The target was a tetratricopeptide repeat-containing protein from Mucilaginibacter.

Target sequence: MTNSHPYELFAAASQLVQQQLLFDAMRQFMDITRLYPDHELADDALYNAGLCHFHMNSFKSAILIFRELIQNYPDATIYQDDNTREFGRTAAKAHYSIINCYLGLNEVEEAKAELAMLSNFEDAYVFSAMNETISYKNLGLIAIQTFEQLK

Starting minibinder sequence: KKRRRDDDDDDDDDDDDDDVEEIFENYAGFSSFARRLAKRLAKAIKDGVSEEMLKKVKKALEYFYAIMSFPTDRTPKYIQEKIKKYQ

Predicted complex (target, then binder):
């Protein structure tokens, strides 16, 4: 039990992602959150576990993970560094990710219901390549509209 | 020898839809969901999608890949510095 242990686990899980071992990576990210639920990495690890499920097309499992994040880490913020283009609470990103999971399941009405939750996150946004901002709510709206129009 | 999968090769790669292909190649990792959306877009272009719709879809795909991909450098710098600090 050292202060470096959750960071070591996170680095190892990230290497598993790079090796395309997504199921193993998912389990290790989940372990970080389970072993260190109050650590600064807990919400990031949980988000990455959900993202592993998303990339494995396990959309229902991804939704469950993202909802756990929203419930247990409602005020956690997206990690910031010099290159960060995403701002606000990680829960907003989780809602956006759930929308994409529902679209992957072809469940458009459920995606629309999830979009309504992003009205509580108008302070969460992304910078475009042109340095314009777009809220996660508008990103969710665009994702749903695009999916419906290409159908 | 040409692989018979679903005969989609006749709607694609030699045309002016390289902007969609570039978007996919500029972001790490594709999900099968992203690949299905790309197929739907290729079909829509073949069926005559408007320029306004195409611009909207390209924007949506760019944000989708930026947010839903694993960034290759998300972990190494910050995590490695913390490992060193606490050893």
């Amino acid at each position: 039990m050292t202060n470096s242990h959750p960071y070591e686990l996170f680095a190892a899980a990230s290497q598993l992602v790079q090796q395309q071992l997504l199921f193993d990576a998912m389990r290790q990210f989940m372990d970080i959150t389970r072993l260190y639920p109050d650590h600064e990495l807990a919400d990031d690890a949980l988000y990455n576990a959900g993202l592993c499920h998303f990339h494995m097309n396990s959309f229902k499992s991804a939704i469950l993970i993202f909802r756990e994040l929203i419930q247990n880490y409602p005020d956690a913020t997206i990690y910031q560094d010099d290159n960060t283009r995403e701002f606000g609470r990680t829960a907003a990103k989780a809602h956006y990710s759930i929308i994409n999971c529902y679209l992957g399941l072809n469940e458009v009405e459920e995606a629309k219901a999830e979009l309504a939750m992003l009205s509580n996150f108008e302070d969460a946004y992304v910078f475009s390549a042109m340095n314009e901002t777009i809220s996660y709510k508008n990103l969710g709206l665009i994702a749903i509209q695009t999916f419906e129009q290409l159908k | 020898k040409k692989r018979r999968r679903d005969d989609d090769d006749d709607d694609d790669d030699d045309d002016d839809d390289d902007d969609v292909e570039e978007i996919f190649e500029n972001y790490a990792g594709f999900s099968s969901f992203a690949r299905r959306l790309a197929k739907r877009l290729a079909k829509a272009i073949k069926d005559g999608v408007s320029e306004e719709m195409l611009k909207k879809v390209k924007k949506a795909l760019e944000y989708f890949y930026a947010i839903m991909s694993f960034p290759t450098d998300r972990t190494p710098k910050y995590i490695q510095e913390k490992i060193k600090k606490y050893q």

All structures and outcomes were computed rather than measured, with each effect drawn from a comparison of predicted interfaces.

## Round 1: Positions 40 and 74

Our model estimated that two binder replacements, R to N at position 40 and R to L at position 74, left binding about the same. In helix 2, R40 had rested against target F147, whereas N40 hydrogen-bonded to the backbone of target L150. Loop residue 74, previously without a steady partner, reached target S14, V17 and Q18, but binder R36 lost its hydrogen bond to target G104. Gains and losses may have cancelled, and the starting sequence remained the working design.

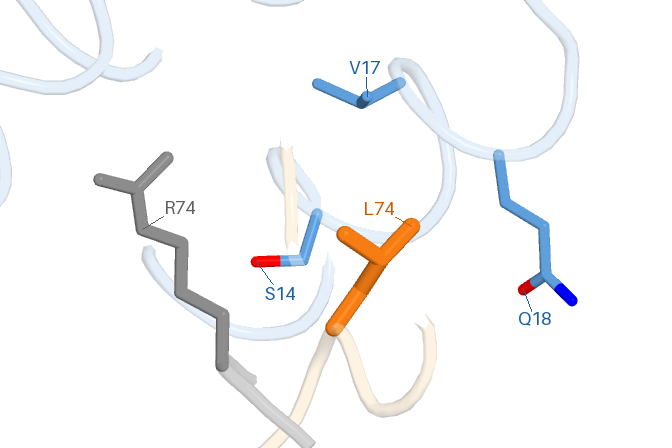
R to L at position 74 near target S14, V17 and Q18, with the old binder laid onto the new pose (old side chain gray, new orange, target residues blue). In every panel, a dashed line is a polar contact in that particular model; the text follows the consensus of the predictions, so the two can differ.

## Round 2: Positions 44 and 75

With A to M at position 44 and T to I at position 75 in place, predicted binding stayed roughly level. The longer methionine in helix 2 lay against target L150, which alanine had only grazed, while loop residue 75 met target A11 in either form. Binder R40 also gained hydrogen bonds to the backbone of target L150 and K151. These extra contacts brought no clear advantage, and neither replacement was kept.

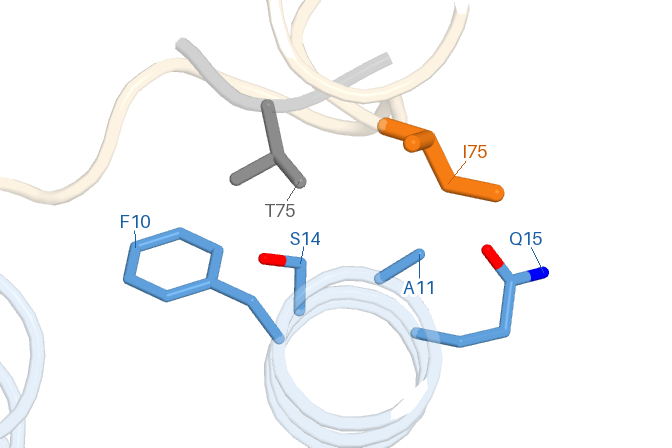
T to I at position 75, beside target F10, A11, S14 and Q15.

## Round 3: Position 71

Following the replacement of P to G at position 71, predicted binding was enhanced. Neither residue made steady contact with the target, but the neighboring binder T72 gained hydrogen bonds to target E86 and K93. Proline restricts the backbone, so flexible glycine may have let this loop settle more favorably. The gain came even though binder D73 approached the like-charged target D44 and binder K82 lost its salt bridge to target E40. G71 entered the working design.

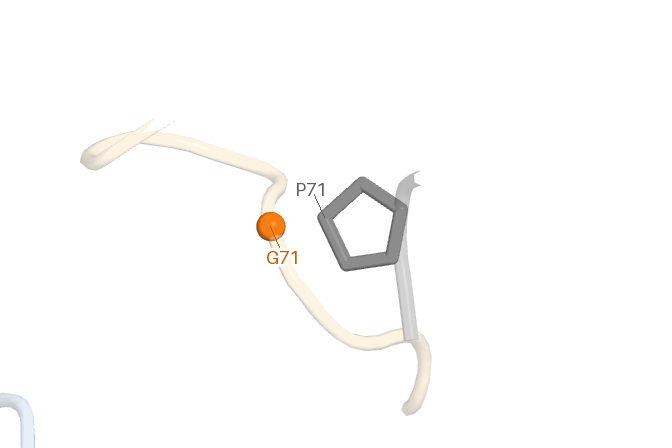
P to G at position 71, with no target residue near enough to be drawn.

## Round 4: Position 32

Our model estimated that S to L at position 32 made little difference to binding. In helix 2, the serine side chain had hydrogen-bonded to target N57. Leucine leaned against that residue instead, and the bond from the binder backbone survived, which may explain the tolerance. The working design kept S32.

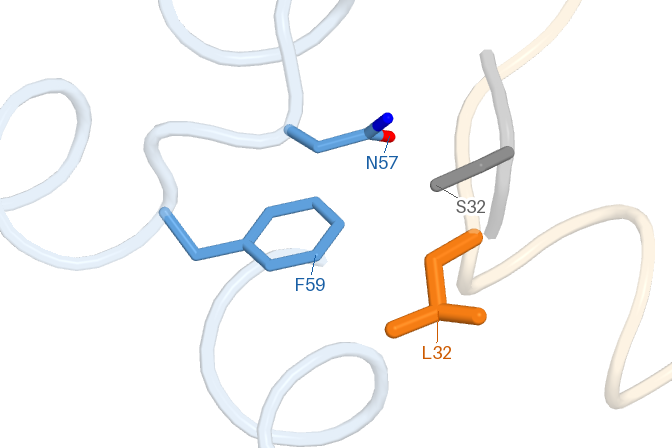
S to L at position 32, beside target N57 and F59.

## Round 5: Position 31

With S to N at position 31 in place, predicted binding rose sharply. Serine, in the loop just before helix 2, had touched target H55. Asparagine retained that contact, added one with target F54 and hydrogen-bonded to the F54 backbone. Its longer, amide-bearing side chain probably reached a partner that serine could not. N31 joined G71 in the working design.

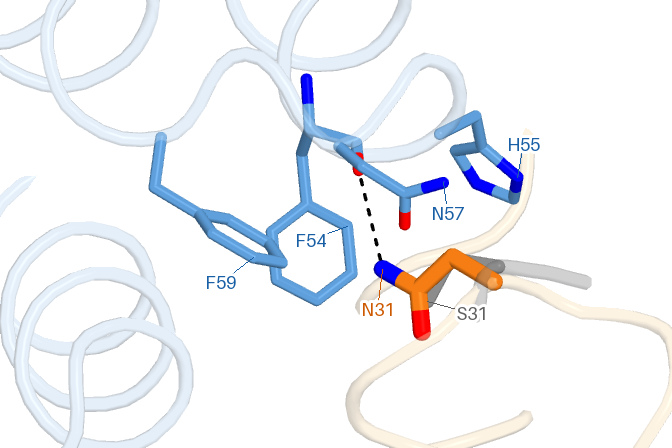
S to N at position 31, with target F54, H55, N57 and F59.

## Round 6: Position 73

Following the change of D to I at position 73, predicted binding was greatly reduced. This loop aspartate had touched target I78 and sat near the negative charge of target D44, so removing its charge might have seemed helpful. However, the variant could not be placed reliably on the target, leaving no trustworthy contacts to explain the loss. D73 was retained.

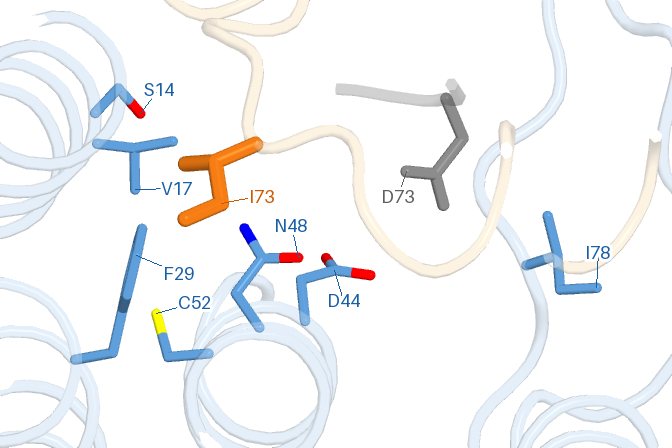
D to I at position 73, with the variant laid onto the earlier pose near target residues including D44, N48 and I78.

## Round 7: Position 83

Our model estimated that I to E at position 83 diminished binding. Isoleucine in helix 4 had rested against target Y7 and E8, whereas glutamate found no lasting partner. Binder T72 also lost its hydrogen bonds to target E86 and K93. A negative side chain was probably a poor match for an aromatic ring and another glutamate. I83 stayed.

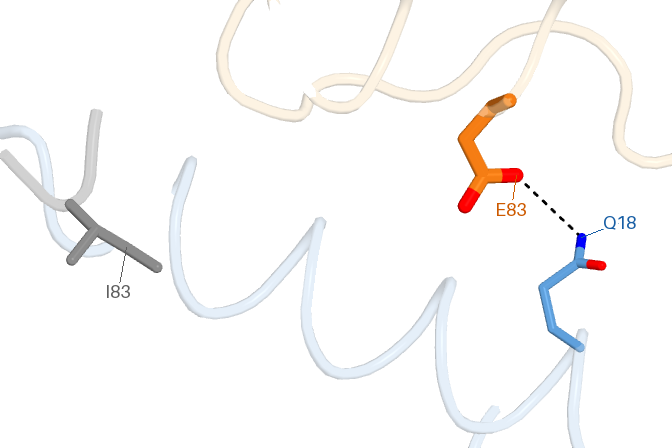
I to E at position 83, with target Q18 drawn and the old binder laid onto the new pose.

## Round 8: Position 68

With M to F at position 68 in place, predicted binding fell. The loop methionine had nestled among target L51, F54, Y96 and S97. Phenylalanine kept those neighbors and the backbone hydrogen bond to target H55, and even added target N100, so the contacts alone did not explain the decline. A rigid ring may have fitted less comfortably than a flexible chain. M68 was kept.

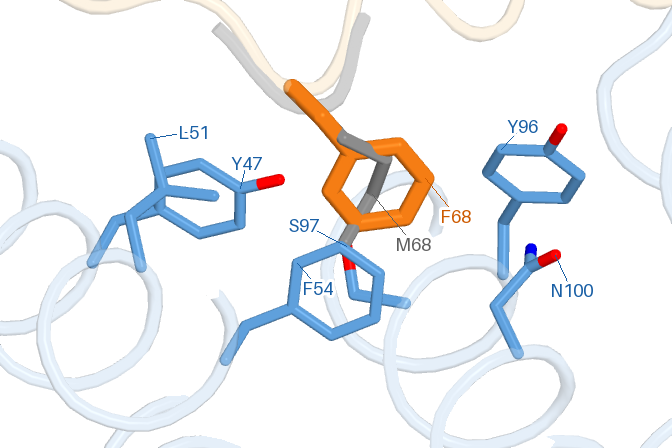
M to F at position 68, among target Y47, L51, F54, Y96, S97 and N100.

## Round 9: Positions 69 and 70

Following the loop replacements S to A at position 69 and F to Y at position 70, predicted binding was reduced. Residue 69 only brushed the target in either form. F70 had contacted target V17, N48, L51, C52 and H55, but tyrosine held only V17 and H55. Its hydroxyl may have been hard to accommodate, although the effects of the two replacements could not be separated. Both were discarded.

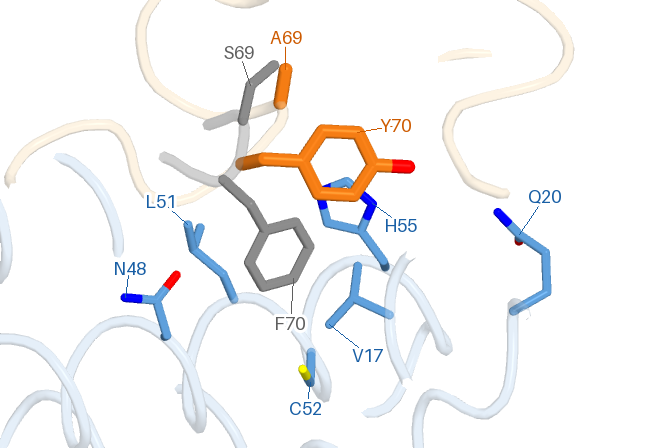
S to A at position 69 and F to Y at position 70, with target V17, Q20, N48, L51, C52 and H55.

## Round 10: Position 33

Our model estimated that F to A at position 33 greatly diminished binding. From helix 2, the ring had spanned target F59, L103, G104 and F147. Alanine reached only F59 and G104, and binder N31 lost contact with target H55. A methyl group was probably too small to cover this hydrophobic patch. The working design retained F33.

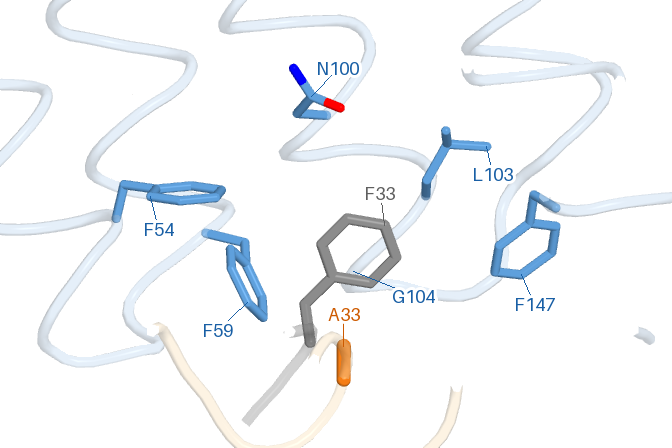
F to A at position 33, facing target F54, F59, N100, L103, G104 and F147.

## Round 11: Position 30

With F to Q at position 30 in place, predicted binding fell steeply. Phenylalanine at the end of helix 1 had lain against target F54 and H55, while glutamine merely skimmed target Q20 and H55. A flexible polar chain apparently could not stand in for a broad ring beside these aromatic residues. F30 stayed.

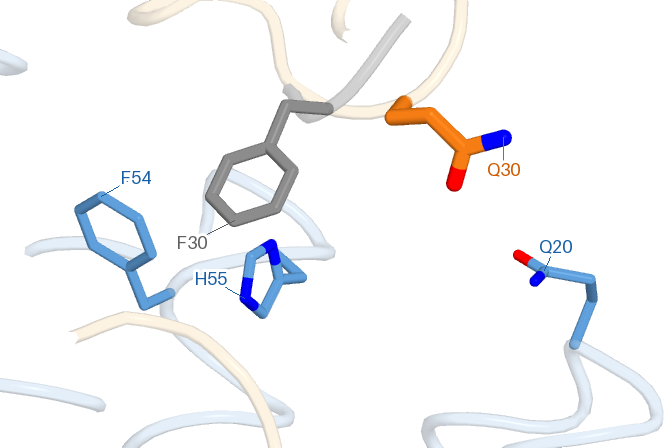
F to Q at position 30, near target Q20, F54 and H55.

## Round 12: Position 41

Following the change of L to P at position 41, predicted binding was much reduced. The contact between leucine and target L150 disappeared, and the binder shifted on the target. Binder F30 left target H55, and binder N31 lost its hydrogen bond to target F54. Proline lacks the backbone hydrogen that helps hold a helix together, so it probably distorted helix 2. L41 was kept.

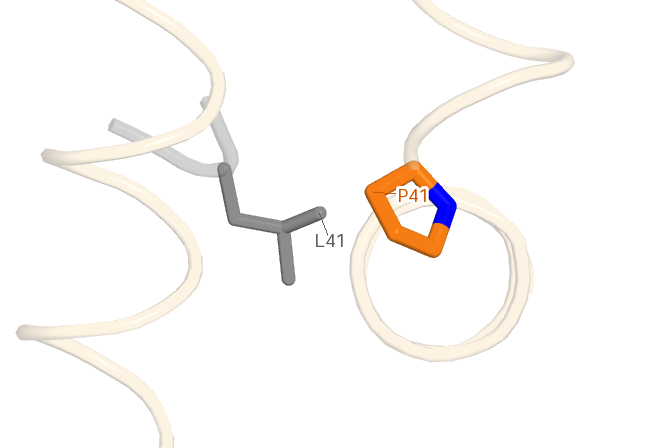
L to P at position 41, with the old binder laid onto the new pose and no target residue close enough to draw.

## Round 13: Positions 31 and 59

Our model estimated that N to F at position 31, together with K to R at position 59, strongly diminished binding. F31 still touched target F54 and H55 but could not supply asparagine's hydrogen bond to the F54 backbone. In helix 3, arginine preserved lysine's salt bridge to target E132. The missing hydrogen bond was the likelier cause, in keeping with round 5, though neither replacement was tested alone. Neither was carried forward.

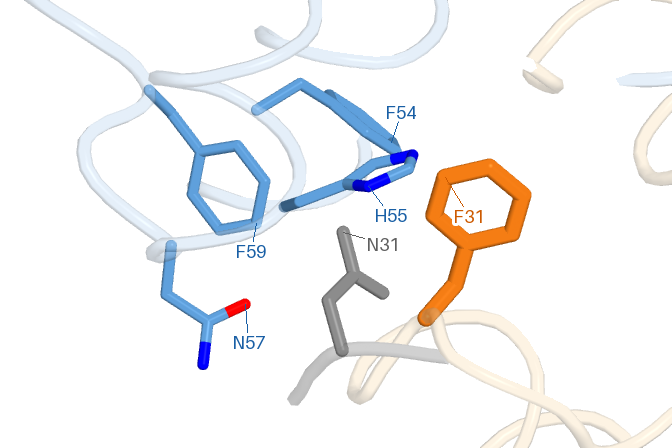
N to F at position 31, with target F54, H55, N57 and F59.

## Round 14: Positions 33 and 56

With F to E at position 33 and K to Q at position 56 in place, predicted binding fell sharply. Glutamate lost the ring's contacts with target F59 and F147 and scarcely reached target L103 and G104. Residue 56, in helix 3, touched the target only lightly before and after. A charge probably suited the hydrophobic patch poorly, and round 10 had already shown the cost of removing this ring, but Q56 may also have contributed. Both were set aside.

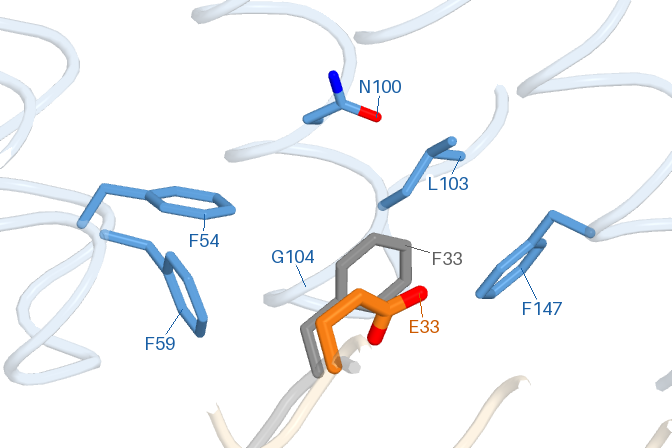
F to E at position 33, facing target F54, F59, N100, L103, G104 and F147.

## Round 15: Position 40

Following the change of R to T at position 40, predicted binding was reduced. Arginine had stretched along target F147, L150 and K151, whereas threonine met only L150. Lost reach may not have been the whole explanation, since the short asparagine had been tolerated within a pair in round 1. Threonine branches close to the backbone and may also have suited helix 2 poorly. It was not adopted.

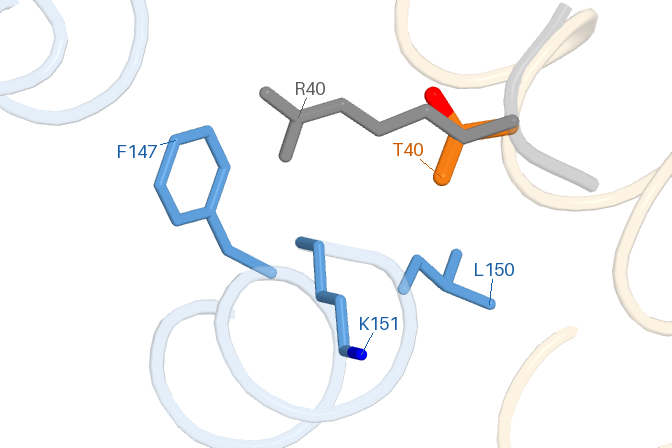
R to T at position 40, beside target F147, L150 and K151.

## Round 16: Position 74

Our model estimated that R to I at position 74 left binding essentially unchanged. In the working design, this loop arginine formed salt bridges with target E40 and D44. Isoleucine gave these up but lay against target F10, L41, D44 and Y79, while binder D73 gained a salt bridge to target K93. The new interactions plausibly offset the old. R74 remained.

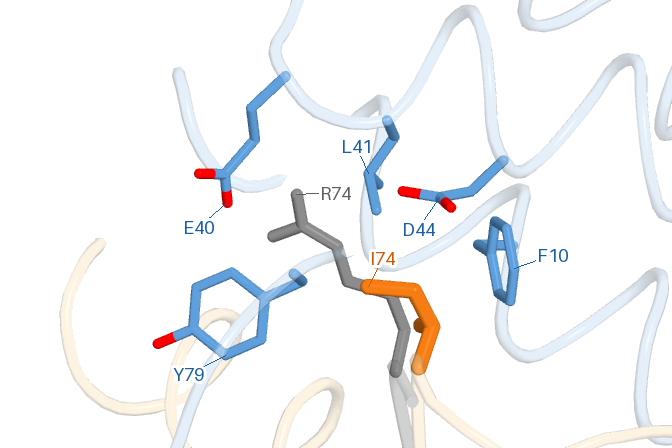
R to I at position 74, among target F10, E40, L41, D44 and Y79.

## Round 17: Position 30

With F to K at position 30 in place, predicted binding dropped substantially. Lysine lost the contacts with target F54 and H55 and formed no steady alternatives. Together with the glutamine of round 11, this suggested that the site favored a ring over a flexible polar chain, whether charged or neutral. F30 was again retained.

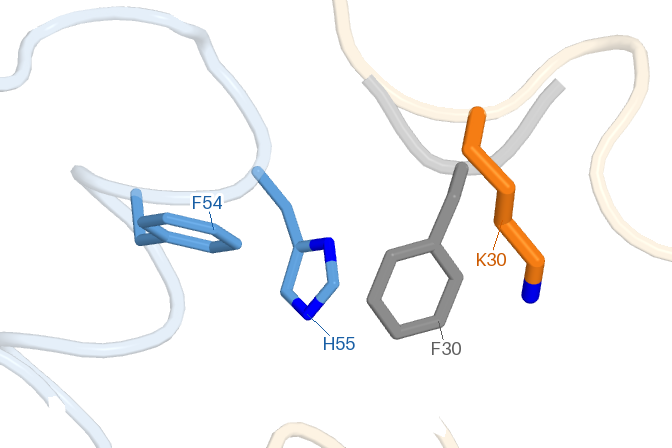
F to K at position 30, near target F54 and H55.

## Round 18: Positions 40 and 64

Following the replacements R to G at position 40 and F to M at position 64, predicted binding was enhanced. Glycine gave up arginine's contacts apart from a faint one with target L150. In helix 3, methionine kept phenylalanine's contacts with target F54 and N100 and added a hydrogen bond from its backbone to target Y96. Binder R36, A60 and M68 gained contacts with target G104, T146 and N100, respectively. Less bulk may have let the helices settle closer, but neither replacement could be credited alone. Both entered the working design.

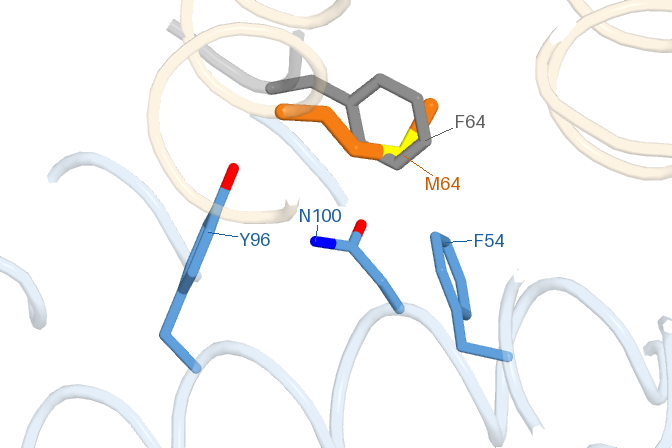
F to M at position 64, beside target F54, Y96 and N100.

## The final design

The best design carried S to N at position 31, R to G at position 40, F to M at position 64 and P to G at position 71. Its predicted binding was far better than that of the start, and its interface was modelled with confidence.

Final sequence: KKRRRDDDDDDDDDDDDDDVEEIFENYAGFNSFARRLAKGLAKAIKDGVSEEMLKKVKKALEYMYAIMSFGTDRTPKYIQEKIKKYQ

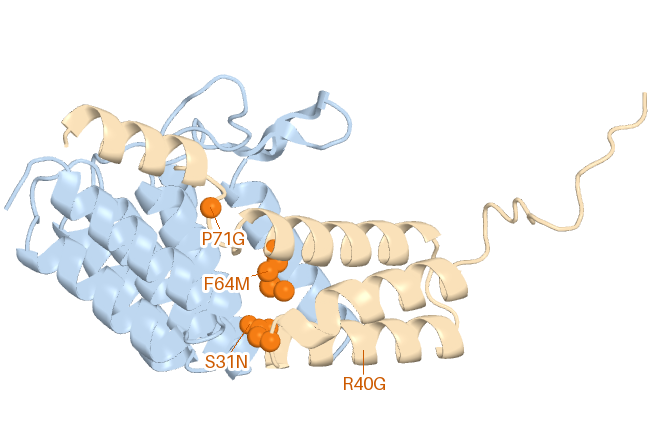
The whole final complex, with the target pale blue, the binder pale orange and the side chains that differ from the start as orange spheres.

The predictions favored aromatic side chains at binder position 30, against target F54 and H55, and at position 33, against target F59, L103 and F147. Between them, they favored an asparagine at 31 that bonded to the target backbone. Further along the binder, they preferred flexible methionine at 68, glycine at 71, aspartate at 73 and hydrophobic isoleucine at 83. Support for binder F70, and for G40 with M64, came only from paired replacements, while positions 32 and 74 tolerated hydrophobic alternatives without benefit.

The changes to avoid, according to the predictions, were exchanging the rings at 30 and 33 for small or polar side chains, placing proline within helix 2, and introducing threonine at 40, phenylalanine at 68, isoleucine at 73 or glutamate at 83. Overall, they favored well-fitted hydrophobic side chains supported by well-placed hydrogen bonds, and added contacts alone did not ensure a gain.